# Antibody Fv variants against Vibrio quinol monooxygenase

The binder covers a surface of Vibrio quinol monooxygenase where helices lie beside a loop and a strand, presenting a mix of hydrophobic and charged side chains. All structures here are computer models, and the effects on binding are predicted from them, not measured.

Target sequence: MIHLTATFHAQPGKEQELKEVLTRALEPTRNEEGCVRYQLFQDKDNACHFVFQEQFKDQQAFELHGKTEHFALLISQIDNLLECEPKLVFFDEL

Starting Fv: VH: QITLKESGPTLVKPTQTLTLTCTVSGFLNGLYDKHWIRQPPGKALEWLGVIEIEGKKSYNAAFMSRLTITKDNSKNQVVLTMNNMDPVDTATYYCARASIYDKAFDYWGQGTLVTVSS VL: DIQMTQSPSSLSASVGDRVTITCKASQDISDYFAWYQQKPGKAPKLLIYDATTRQTGVPDRFSGSGYGTDFTFTISSLQPEDIATYFCQQSDSYPYTFGQGTKLEIK

Structure prediction before any mutation:
Amino acid sequence: MIHLTATFHAQPGKEQELKEVLTRALEPTRNEEGCVRYQLFQDKDNACHFVFQEQFKDQQAFELHGKTEHFALLISQIDNLLECEPKLVFFDEL
Amino acid sequence: QITLKESGPTLVKPTQTLTLTCTVSGFLNGLYDKHWIRQPPGKALEWLGVIEIEGKKSYNAAFMSRLTITKDNSKNQVVLTMNNMDPVDTATYYCARASIYDKAFDYWGQGTLVTVSS
Amino acid sequence: DIQMTQSPSSLSASVGDRVTITCKASQDISDYFAWYQQKPGKAPKLLIYDATTRQTGVPDRFSGSGYGTDFTFTISSLQPEDIATYFCQQSDSYPYTFGQGTKLEIK
């Protein structure tokens, strides 16, 4: 089981566009056979701050996610919307 | 434009410490681990180590007593430090990136030849 | 460490020939495997990753196959610009390891 969060920060004024781009990735990713959880959250106090909570069945499923057309599209669309680098953190479930 | 570029000295004396800097640009660094690889003249590539997106470091056991890899995300730099250089360490040193999703080295720096001699 | 045994160490072929290079891993690495081309004085260039997937911009004449321990690289019709050293790499576990290379020459 692969557990991670992915944090994205929009440039000021780009938060709505980033929200739309990130939201479009939800259904295609949830339809991947190996995707167990894929949730997007927007910070209540900072509209530019977004977090994915992600869970994949195993390492192979996680790698296949990175090879999908919808992932490639997501990456291409966020290139000029971010204030800083995305931050990914991997977790053990307790 | 995706780039990685190694910089540092090209000549080092035996016992001295080598410091090489890899400057990266044109990609989302948070999705890529950065690796150091070297190639002695006429010989196979040797993997030296990696600094992963979360800051975890792993080194080839053959070199780990002499190696340090660090990064400075604010400067888009990854730094290799190798202590106690010896003539057998003469090689071209490369930095390369690997996606966290497929682990292949899709982009490499041009490399820098480091000569270790008296 | 995982040993990558590549063969042949060199080969000479004519333009238009089919060229085959093999690589064997000392243990099962599934498809965590890549092929690179390196020209003299240049950095390696990724050709094939995940054992069979061609990198973007790599001509169709280059292909890879295999899974587990036995891997094959093929150039279907050799071209003059394919003169280079080719080598394999495993990415299953650290330290990542490379084959010794196959020097390809045109007759």
């Amino acid at each position: 089981m692969i557990h991670l969060t992915a944090t994205f920060h929009a440039q000021p004024g780009k938060e709505q566009e980033l929200k739309e781009v990130l939201t479009r990735a939800l259904e295609p990713t949830r339809n991947e056979e190996g995707c167990v959880r894929y949730q997007l959250f927007q910070d209540k106090d900072n509209a530019c701050h977004f977090v994915f909570q992600e869970q994949f069945k195993d390492q192979q499923a996680f790698e296949l996610h990175g090879k999908t057309e919808h992932f490639a599209l997501l990456i291409s669309q966020i290139d000029n919307l971010l204030e800083c680098e995305p931050k990914l953190v991997f977790f053990d479930e307790l | 434009q995706i780039t990685l570029k190694e910089s540092g000295p090209t000549l080092v004396k035996p016992t001295q410490t080598l410091t090489l800097t890899c400057t990266v640009s044109g990609f989302l660094n948070g999705l890529y681990d950065k690796h150091w690889i070297r190639q002695p003249p006429g010989k196979a590539l040797e993997w030296l180590g990696v600094i992963e997106i979360e800051g975890k470091k792993s080194y080839n056991a053959a070199f780990m007593s002499r190696l340090t890899i660090t990064k400075d995300n604010s400067k888009n730099q990854v730094v290799l430090t190798m202590n106690n250089m010896d003539p057998v360490d003469t090689a071209t040193y490369y930095c390369a990136r690997a996606s966290i999703y497929d682990k292949a080295f899709d982009y490499w720096g041009q490399g820098t030849l480091v000569t270790v001699s008296s | 460490d995982i040993q990558m045994t590549q063969s042949p160490s060199s080969l000479s072929a004519s333009v238009g020939d089919r060229v085959t290079i093999t690589c064997k891993a000392s243990q099962d690495i599934s498809d965590y495997f890549a092929w690179y081309q390196q020209k003299p004085g240049k950095a390696p260039k990724l050709l094939i990753y995940d054992a069979t997937t061609r990198q973007t911009g790599v001509p169709d004449r280059f292909s890879g196959s295999g899974y587990g321990t036995d891997f094959t690289f093929t150039i279907s019709s050799l071209q003059p610009e394919d003169i280079a050293t080719y080598f394999c790499q495993q990415s299953d576990s650290y330290p990542y390891t490379f084959g010794q290379g196959t020097k390809l020459e045109i007759k």

Numbering is sequential along each chain. Binder residues are marked VH or VL, and unmarked residues belong to the target. The starting Fv is the first lead.

Step 1. VH phenylalanine 27 to tyrosine is paired with VH glutamate 54 to tyrosine. VH Phe27 grazes Glu85, while VH Glu54 rests against Val89 and hydrogen-bonds to the Phe90 backbone. Following these substitutions, the Fv is predicted to bind much more weakly, and the lead stays. No reliable pose emerges, so contacts cannot explain the result.

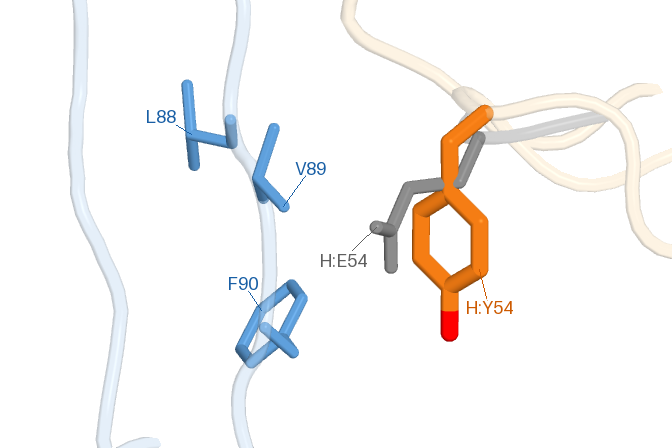
VH glutamate 54 to tyrosine, overlaid on the earlier pose, with the old side chain gray, the new one orange, and target Leu88, Val89 and Phe90 blue. The close-ups each come from a single predicted structure, whose polar contacts are dashed; the discussion ignores those that don't recur across predictions.

Step 2. VH asparagine 29 to glutamine and VH glycine 30 to serine alter CDR-H1. Both original residues hydrogen-bond to Glu85 through their backbones, and VH Asn29 also packs against it. With both substitutions, the complex is expected to be more stable, and this becomes the current lead. The earlier contacts persist, while VH Ser30 adds hydrogen bonds to Glu85 and the Pro86 backbone and packs against Pro86. Its small hydroxyl probably suits this loop, though neither change is tested alone.

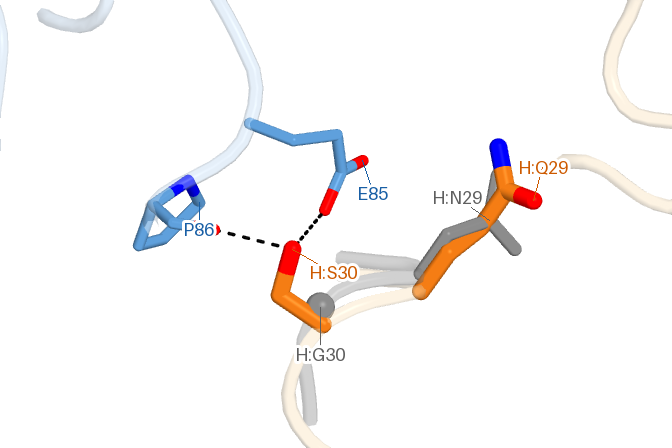
VH asparagine 29 to glutamine and glycine 30 to serine, beside target Glu85 and Pro86.

Step 3. VH phenylalanine 27 to histidine accompanies VL tyrosine 32 to histidine. The old rings brush Glu85 and lie against Glu63, respectively. Relative to the current lead, predicted binding deteriorates, and both are dropped. VH His27 meets Asp79 and VL His32 hydrogen-bonds to Glu63, but VH Ser30 loses its packing against Pro86. The new contacts may not repay the loss of larger rings.

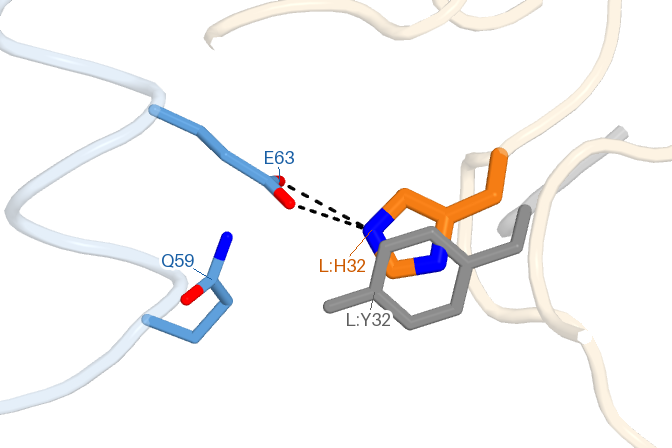
VL tyrosine 32 to histidine, with target Gln59 and Glu63.

Step 4. VH glutamate 54 to threonine comes with VH tyrosine 101 to phenylalanine. VH Glu54 contacts Val89 and Phe90, while VH Tyr101, in CDR-H3, covers helical Phe62, Glu63, Gly66 and Phe71. The variant is modelled as an improved binder and becomes the current lead. VH Phe101 keeps those neighbours, VH Thr54 only skims the strand, and VH Leu31 shifts from Leu88 to Phe71. Shedding a hydroxyl or a charge may make burial less costly, but the effects are not separated.

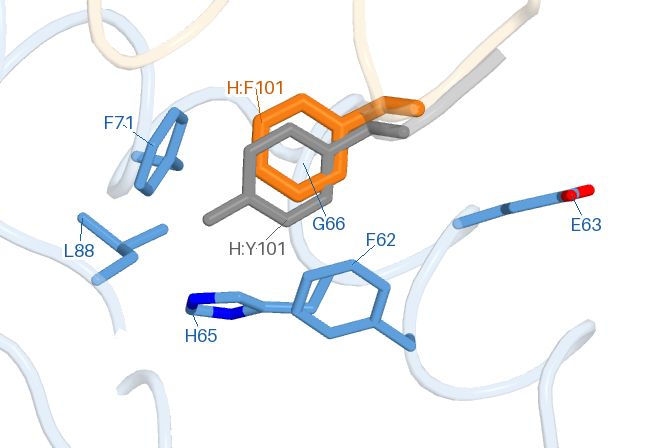
VH tyrosine 101 to phenylalanine, among target Phe62, Glu63, Gly66 and Phe71.

Step 5. VH phenylalanine 101 to tyrosine restores the hydroxyl at that helical patch, and VH aspartate 102 to arginine replaces a residue in faint contact with Lys67. The computed binding call is a loss, so the lead stands. VH Tyr101 trades Glu63 for His65, VH Arg102 grazes Gly66, and VH Leu31 leaves Phe71 and Ile75 for Leu88. Either the hydroxyl or a positive charge near Lys67 could be responsible.

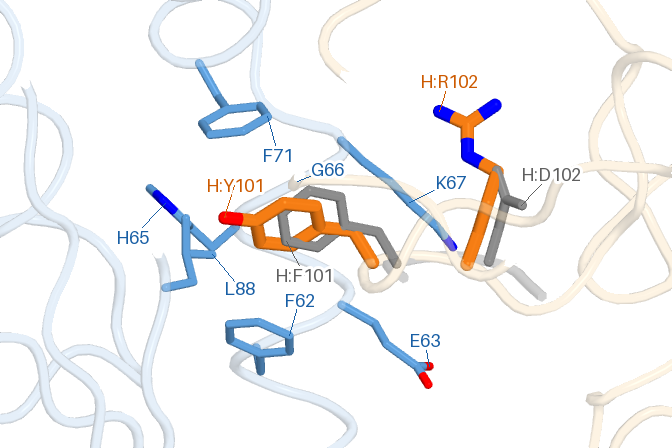
VH phenylalanine 101 to tyrosine and aspartate 102 to arginine, near target His65, Gly66 and Lys67.

Step 6. VH leucine 31 to phenylalanine enlarges a side chain resting on Phe71 and Ile75. Following this substitution, the Fv is predicted to bind more strongly and becomes the current lead. VH Phe31 holds both contacts and also reaches Leu88. The ring apparently bridges helix and strand, whereas leucine reaches either Phe71 or Leu88.

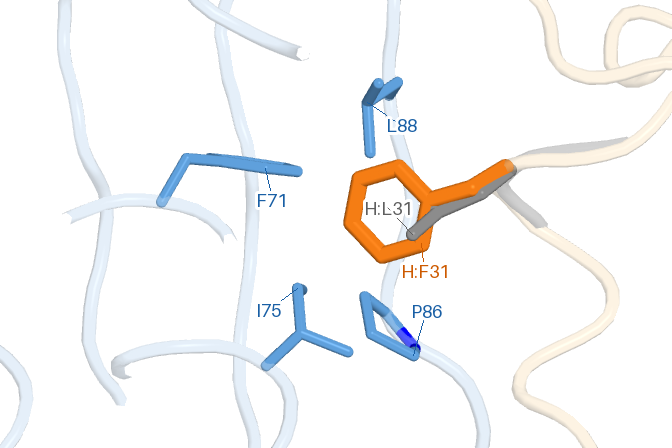
VH leucine 31 to phenylalanine, with target Phe71, Ile75 and Leu88.

Step 7. VH phenylalanine 101 to threonine removes the ring covering Phe62, Glu63, Gly66 and Phe71. Assuming this change, the complex is expected to be far less stable, and phenylalanine stays. VH Thr101 retains only Glu63 and Gly66, suggesting that packing against the two target rings matters.

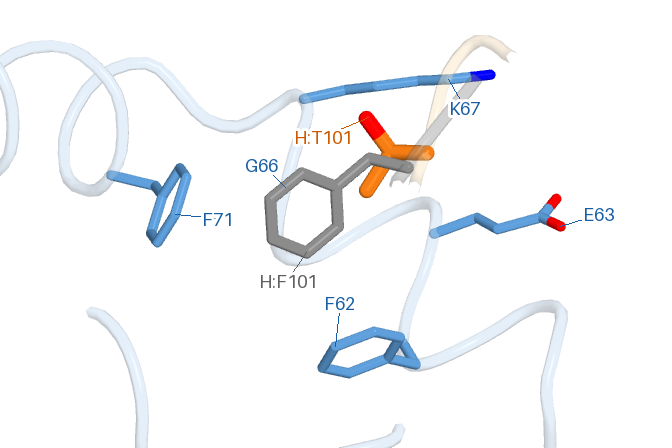
VH phenylalanine 101 to threonine, with target Phe62, Glu63, Gly66 and Phe71.

Step 8. VH serine 30 to tyrosine joins VL aspartate 50 to glutamate. The serine hydrogen-bonds to Glu85 and Pro86, and the aspartate forms a salt bridge with Lys67. Against the current lead, predicted binding deteriorates sharply, and neither is kept. VH Tyr30 lies against Leu82, Glu85 and Pro86 without those hydrogen bonds. VL Glu50 keeps the bridge but approaches the like-charged Glu63. Both effects may contribute.

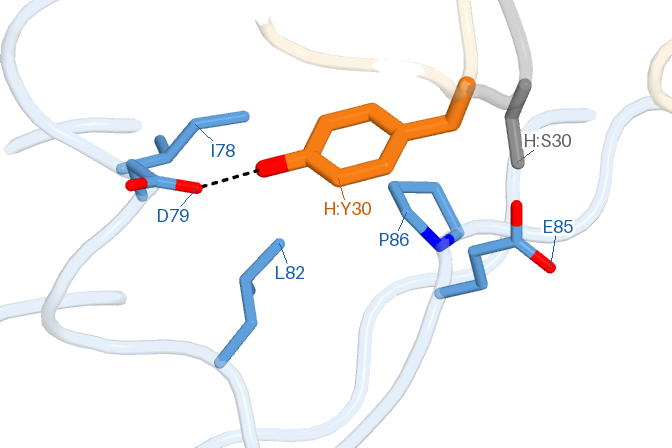
VH serine 30 to tyrosine, beside target Leu82, Glu85 and Pro86.

Step 9. VH leucine 28 to asparagine changes a residue nestled against Ile75 and Ile78. The variant is modelled as a severely compromised binder and is set aside. VH Asn28 merely brushes Glu85 and Pro86, and hydrogen bonds from the VH Ser30 backbone and VL Tyr32 disappear. A polar amide likely cannot replace this hydrophobic anchor.

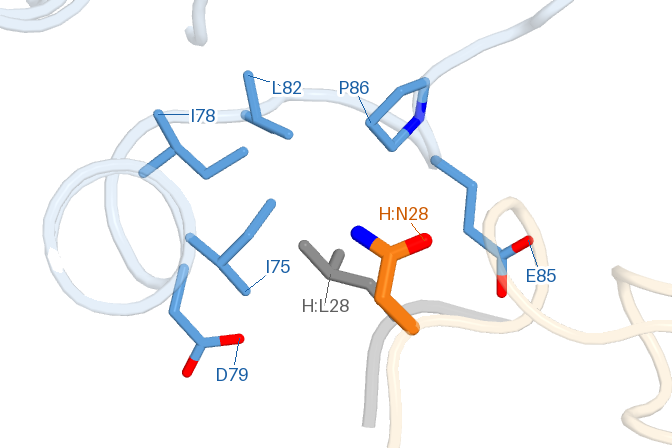
VH leucine 28 to asparagine, with target Ile75, Ile78, Glu85 and Pro86.

Step 10. VL tyrosine 32 to phenylalanine takes the hydroxyl from a CDR-L1 residue that packs against and hydrogen-bonds to Glu63. The predicted binding call is a loss, and tyrosine stays. VL Phe32 hardly contacts Glu63, suggesting that the hydroxyl secures the ring against this acidic side chain.

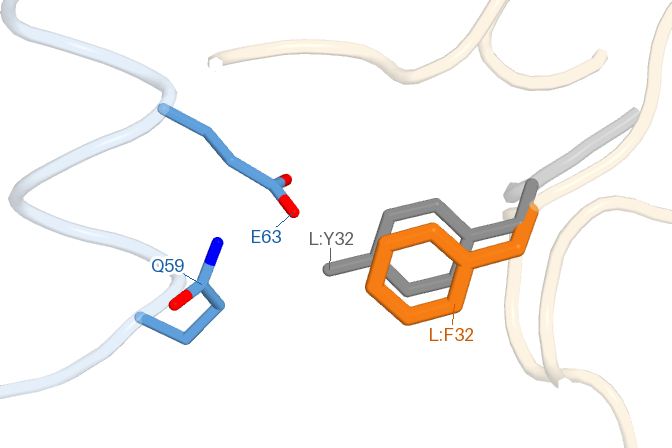
VL tyrosine 32 to phenylalanine, near target Gln59 and Glu63.

Step 11. VH glutamine 29 to tyrosine and VH serine 30 to tyrosine replace two hydrogen-bonding partners of Glu85. Following these substitutions, predicted binding is weaker, and the lead is unchanged. VH Tyr29 finds no lasting contact, VH Tyr30 spreads over Ile78, Leu82, Glu85 and Pro86, and VH Leu28 leaves both isoleucines. The added bulk seems to displace that anchor while sacrificing hydrogen bonds.

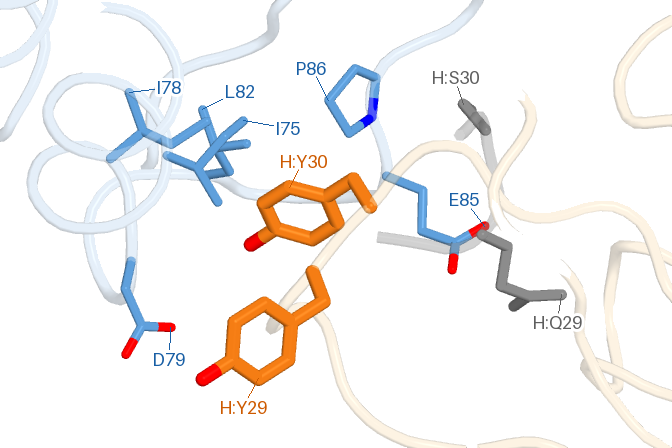
VH glutamine 29 and serine 30 to tyrosine, near target Ile78, Glu85 and Pro86, with the old binder overlaid on the new pose.

Step 12. VH serine 30 to methionine is combined with VH isoleucine 53 to phenylalanine. The serine bonds to Glu85 and Pro86, and the isoleucine, in CDR-H2, rests on Leu88. With both changes, the complex is expected to be much less stable, so neither carries forward. VH Met30 keeps only its backbone hydrogen bond while stretching along Pro86, Lys87 and Leu88, and VH Phe53 adds Phe90. Losing serine's hydroxyl may outweigh the extra packing, though the new ring could also contribute.

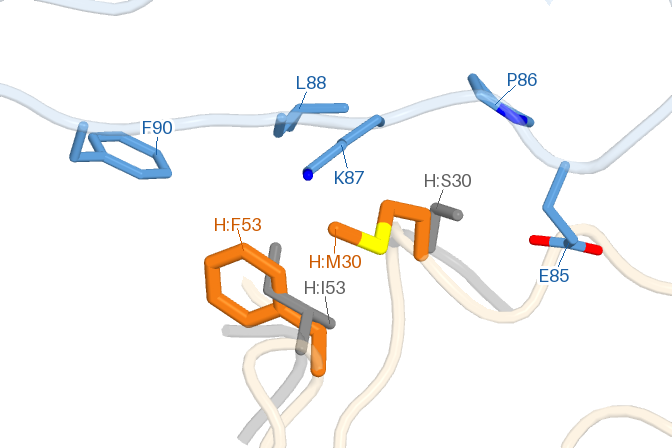
VH serine 30 to methionine and isoleucine 53 to phenylalanine, along target Pro86, Lys87, Leu88 and Phe90.

Step 13. VH isoleucine 100 to tyrosine alters a CDR-H3 contact with Phe62. Relative to the current lead, computed binding deteriorates greatly, and isoleucine stays. VH Tyr100 keeps Phe62 and hydrogen-bonds to Gln59, but VH Leu28 loses Ile75, VH Ile53 loses Leu88, and VL Tyr32 loses its bond to Glu63. The larger side chain probably shifts how the Fv sits.

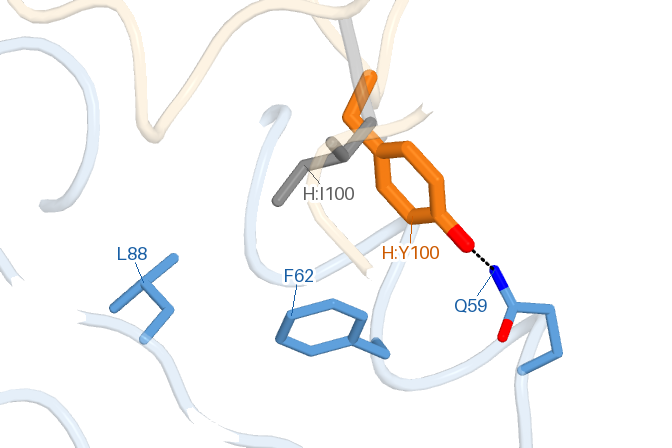
VH isoleucine 100 to tyrosine, with target Gln59, Phe62 and Leu88.

Step 14. VH isoleucine 100 to phenylalanine and VH phenylalanine 101 to asparagine change neighbours that share Phe62, the latter also covering Glu63, Gly66 and Phe71. The variant is modelled as a far poorer binder and is dropped. VH Phe100 now contacts Phe62, Gly66 and Phe71, while VH Asn101 hydrogen-bonds to the Gly66 backbone. A ring one position earlier apparently cannot stand in for the original.

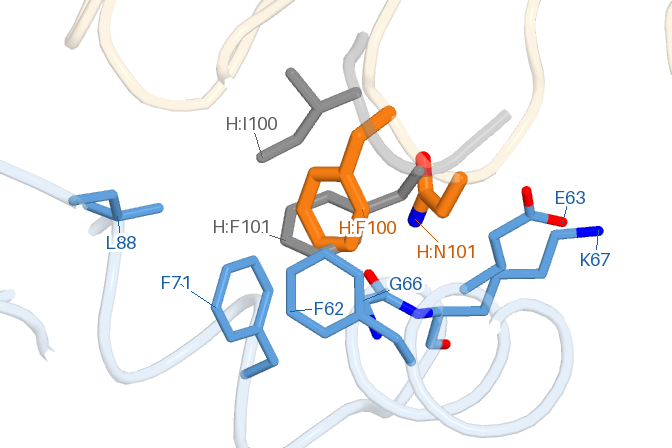
VH isoleucine 100 to phenylalanine and phenylalanine 101 to asparagine, among target Phe62, Gly66 and Phe71.

Step 15. VH threonine 54 to leucine enlarges a residue that just reaches Phe90. The computed binding call is a loss, and threonine stays. VH Leu54 only skims Leu88 and Phe90, so the contacts offer no clear explanation.

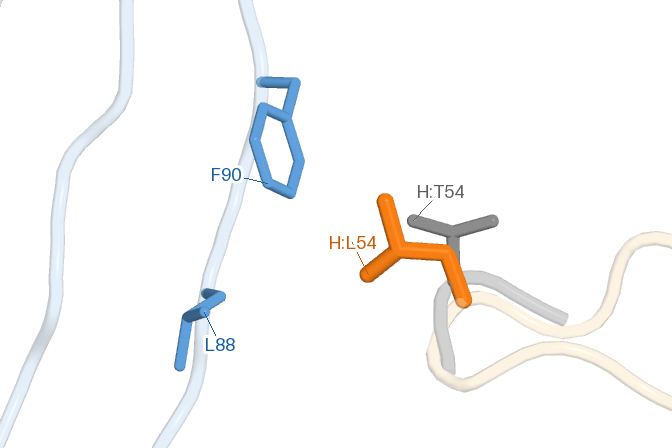
VH threonine 54 to leucine, beside target Leu88 and Phe90.

The best design overall is the lead from step 6, predicted to bind far better than the start. It carries VH Gln29, VH Ser30, VH Phe31, VH Thr54 and VH Phe101, with VL unchanged.

Final Fv: VH: QITLKESGPTLVKPTQTLTLTCTVSGFLQSFYDKHWIRQPPGKALEWLGVIEITGKKSYNAAFMSRLTITKDNSKNQVVLTMNNMDPVDTATYYCARASIFDKAFDYWGQGTLVTVSS VL: DIQMTQSPSSLSASVGDRVTITCKASQDISDYFAWYQQKPGKAPKLLIYDATTRQTGVPDRFSGSGYGTDFTFTISSLQPEDIATYFCQQSDSYPYTFGQGTKLEIK

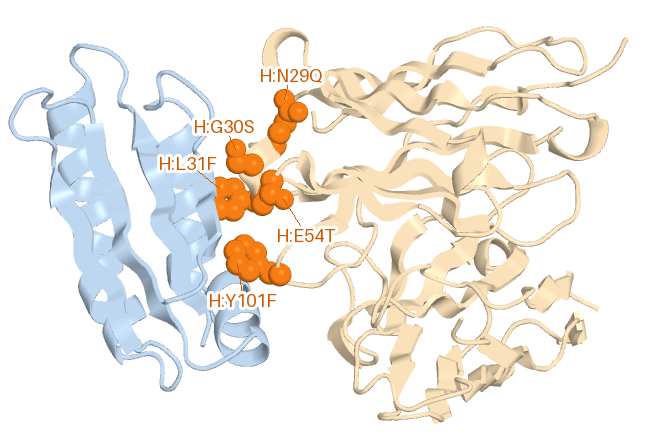
The final complex, with the target pale blue, the binder pale orange, and side chains that differ from the start as orange spheres.

The predictions favor a hydrophobic centre: VH Leu28 against Ile75 and Ile78, VH Phe31 spanning Phe71, Ile75 and Leu88, and VH Phe101 over Phe62 and Phe71, beside the aliphatic VH Ile100. Around it, they favor well-placed polar groups: a small hydroxyl at VH 30 for Glu85 and Pro86, a tyrosine hydroxyl at VL 32 for Glu63 and, less certainly, a short acid at VL 50 for Lys67. They argue against small polar residues at VH 28 or VH 101, rings at VH 100, and probably bulky side chains at VH 30 or VH 54.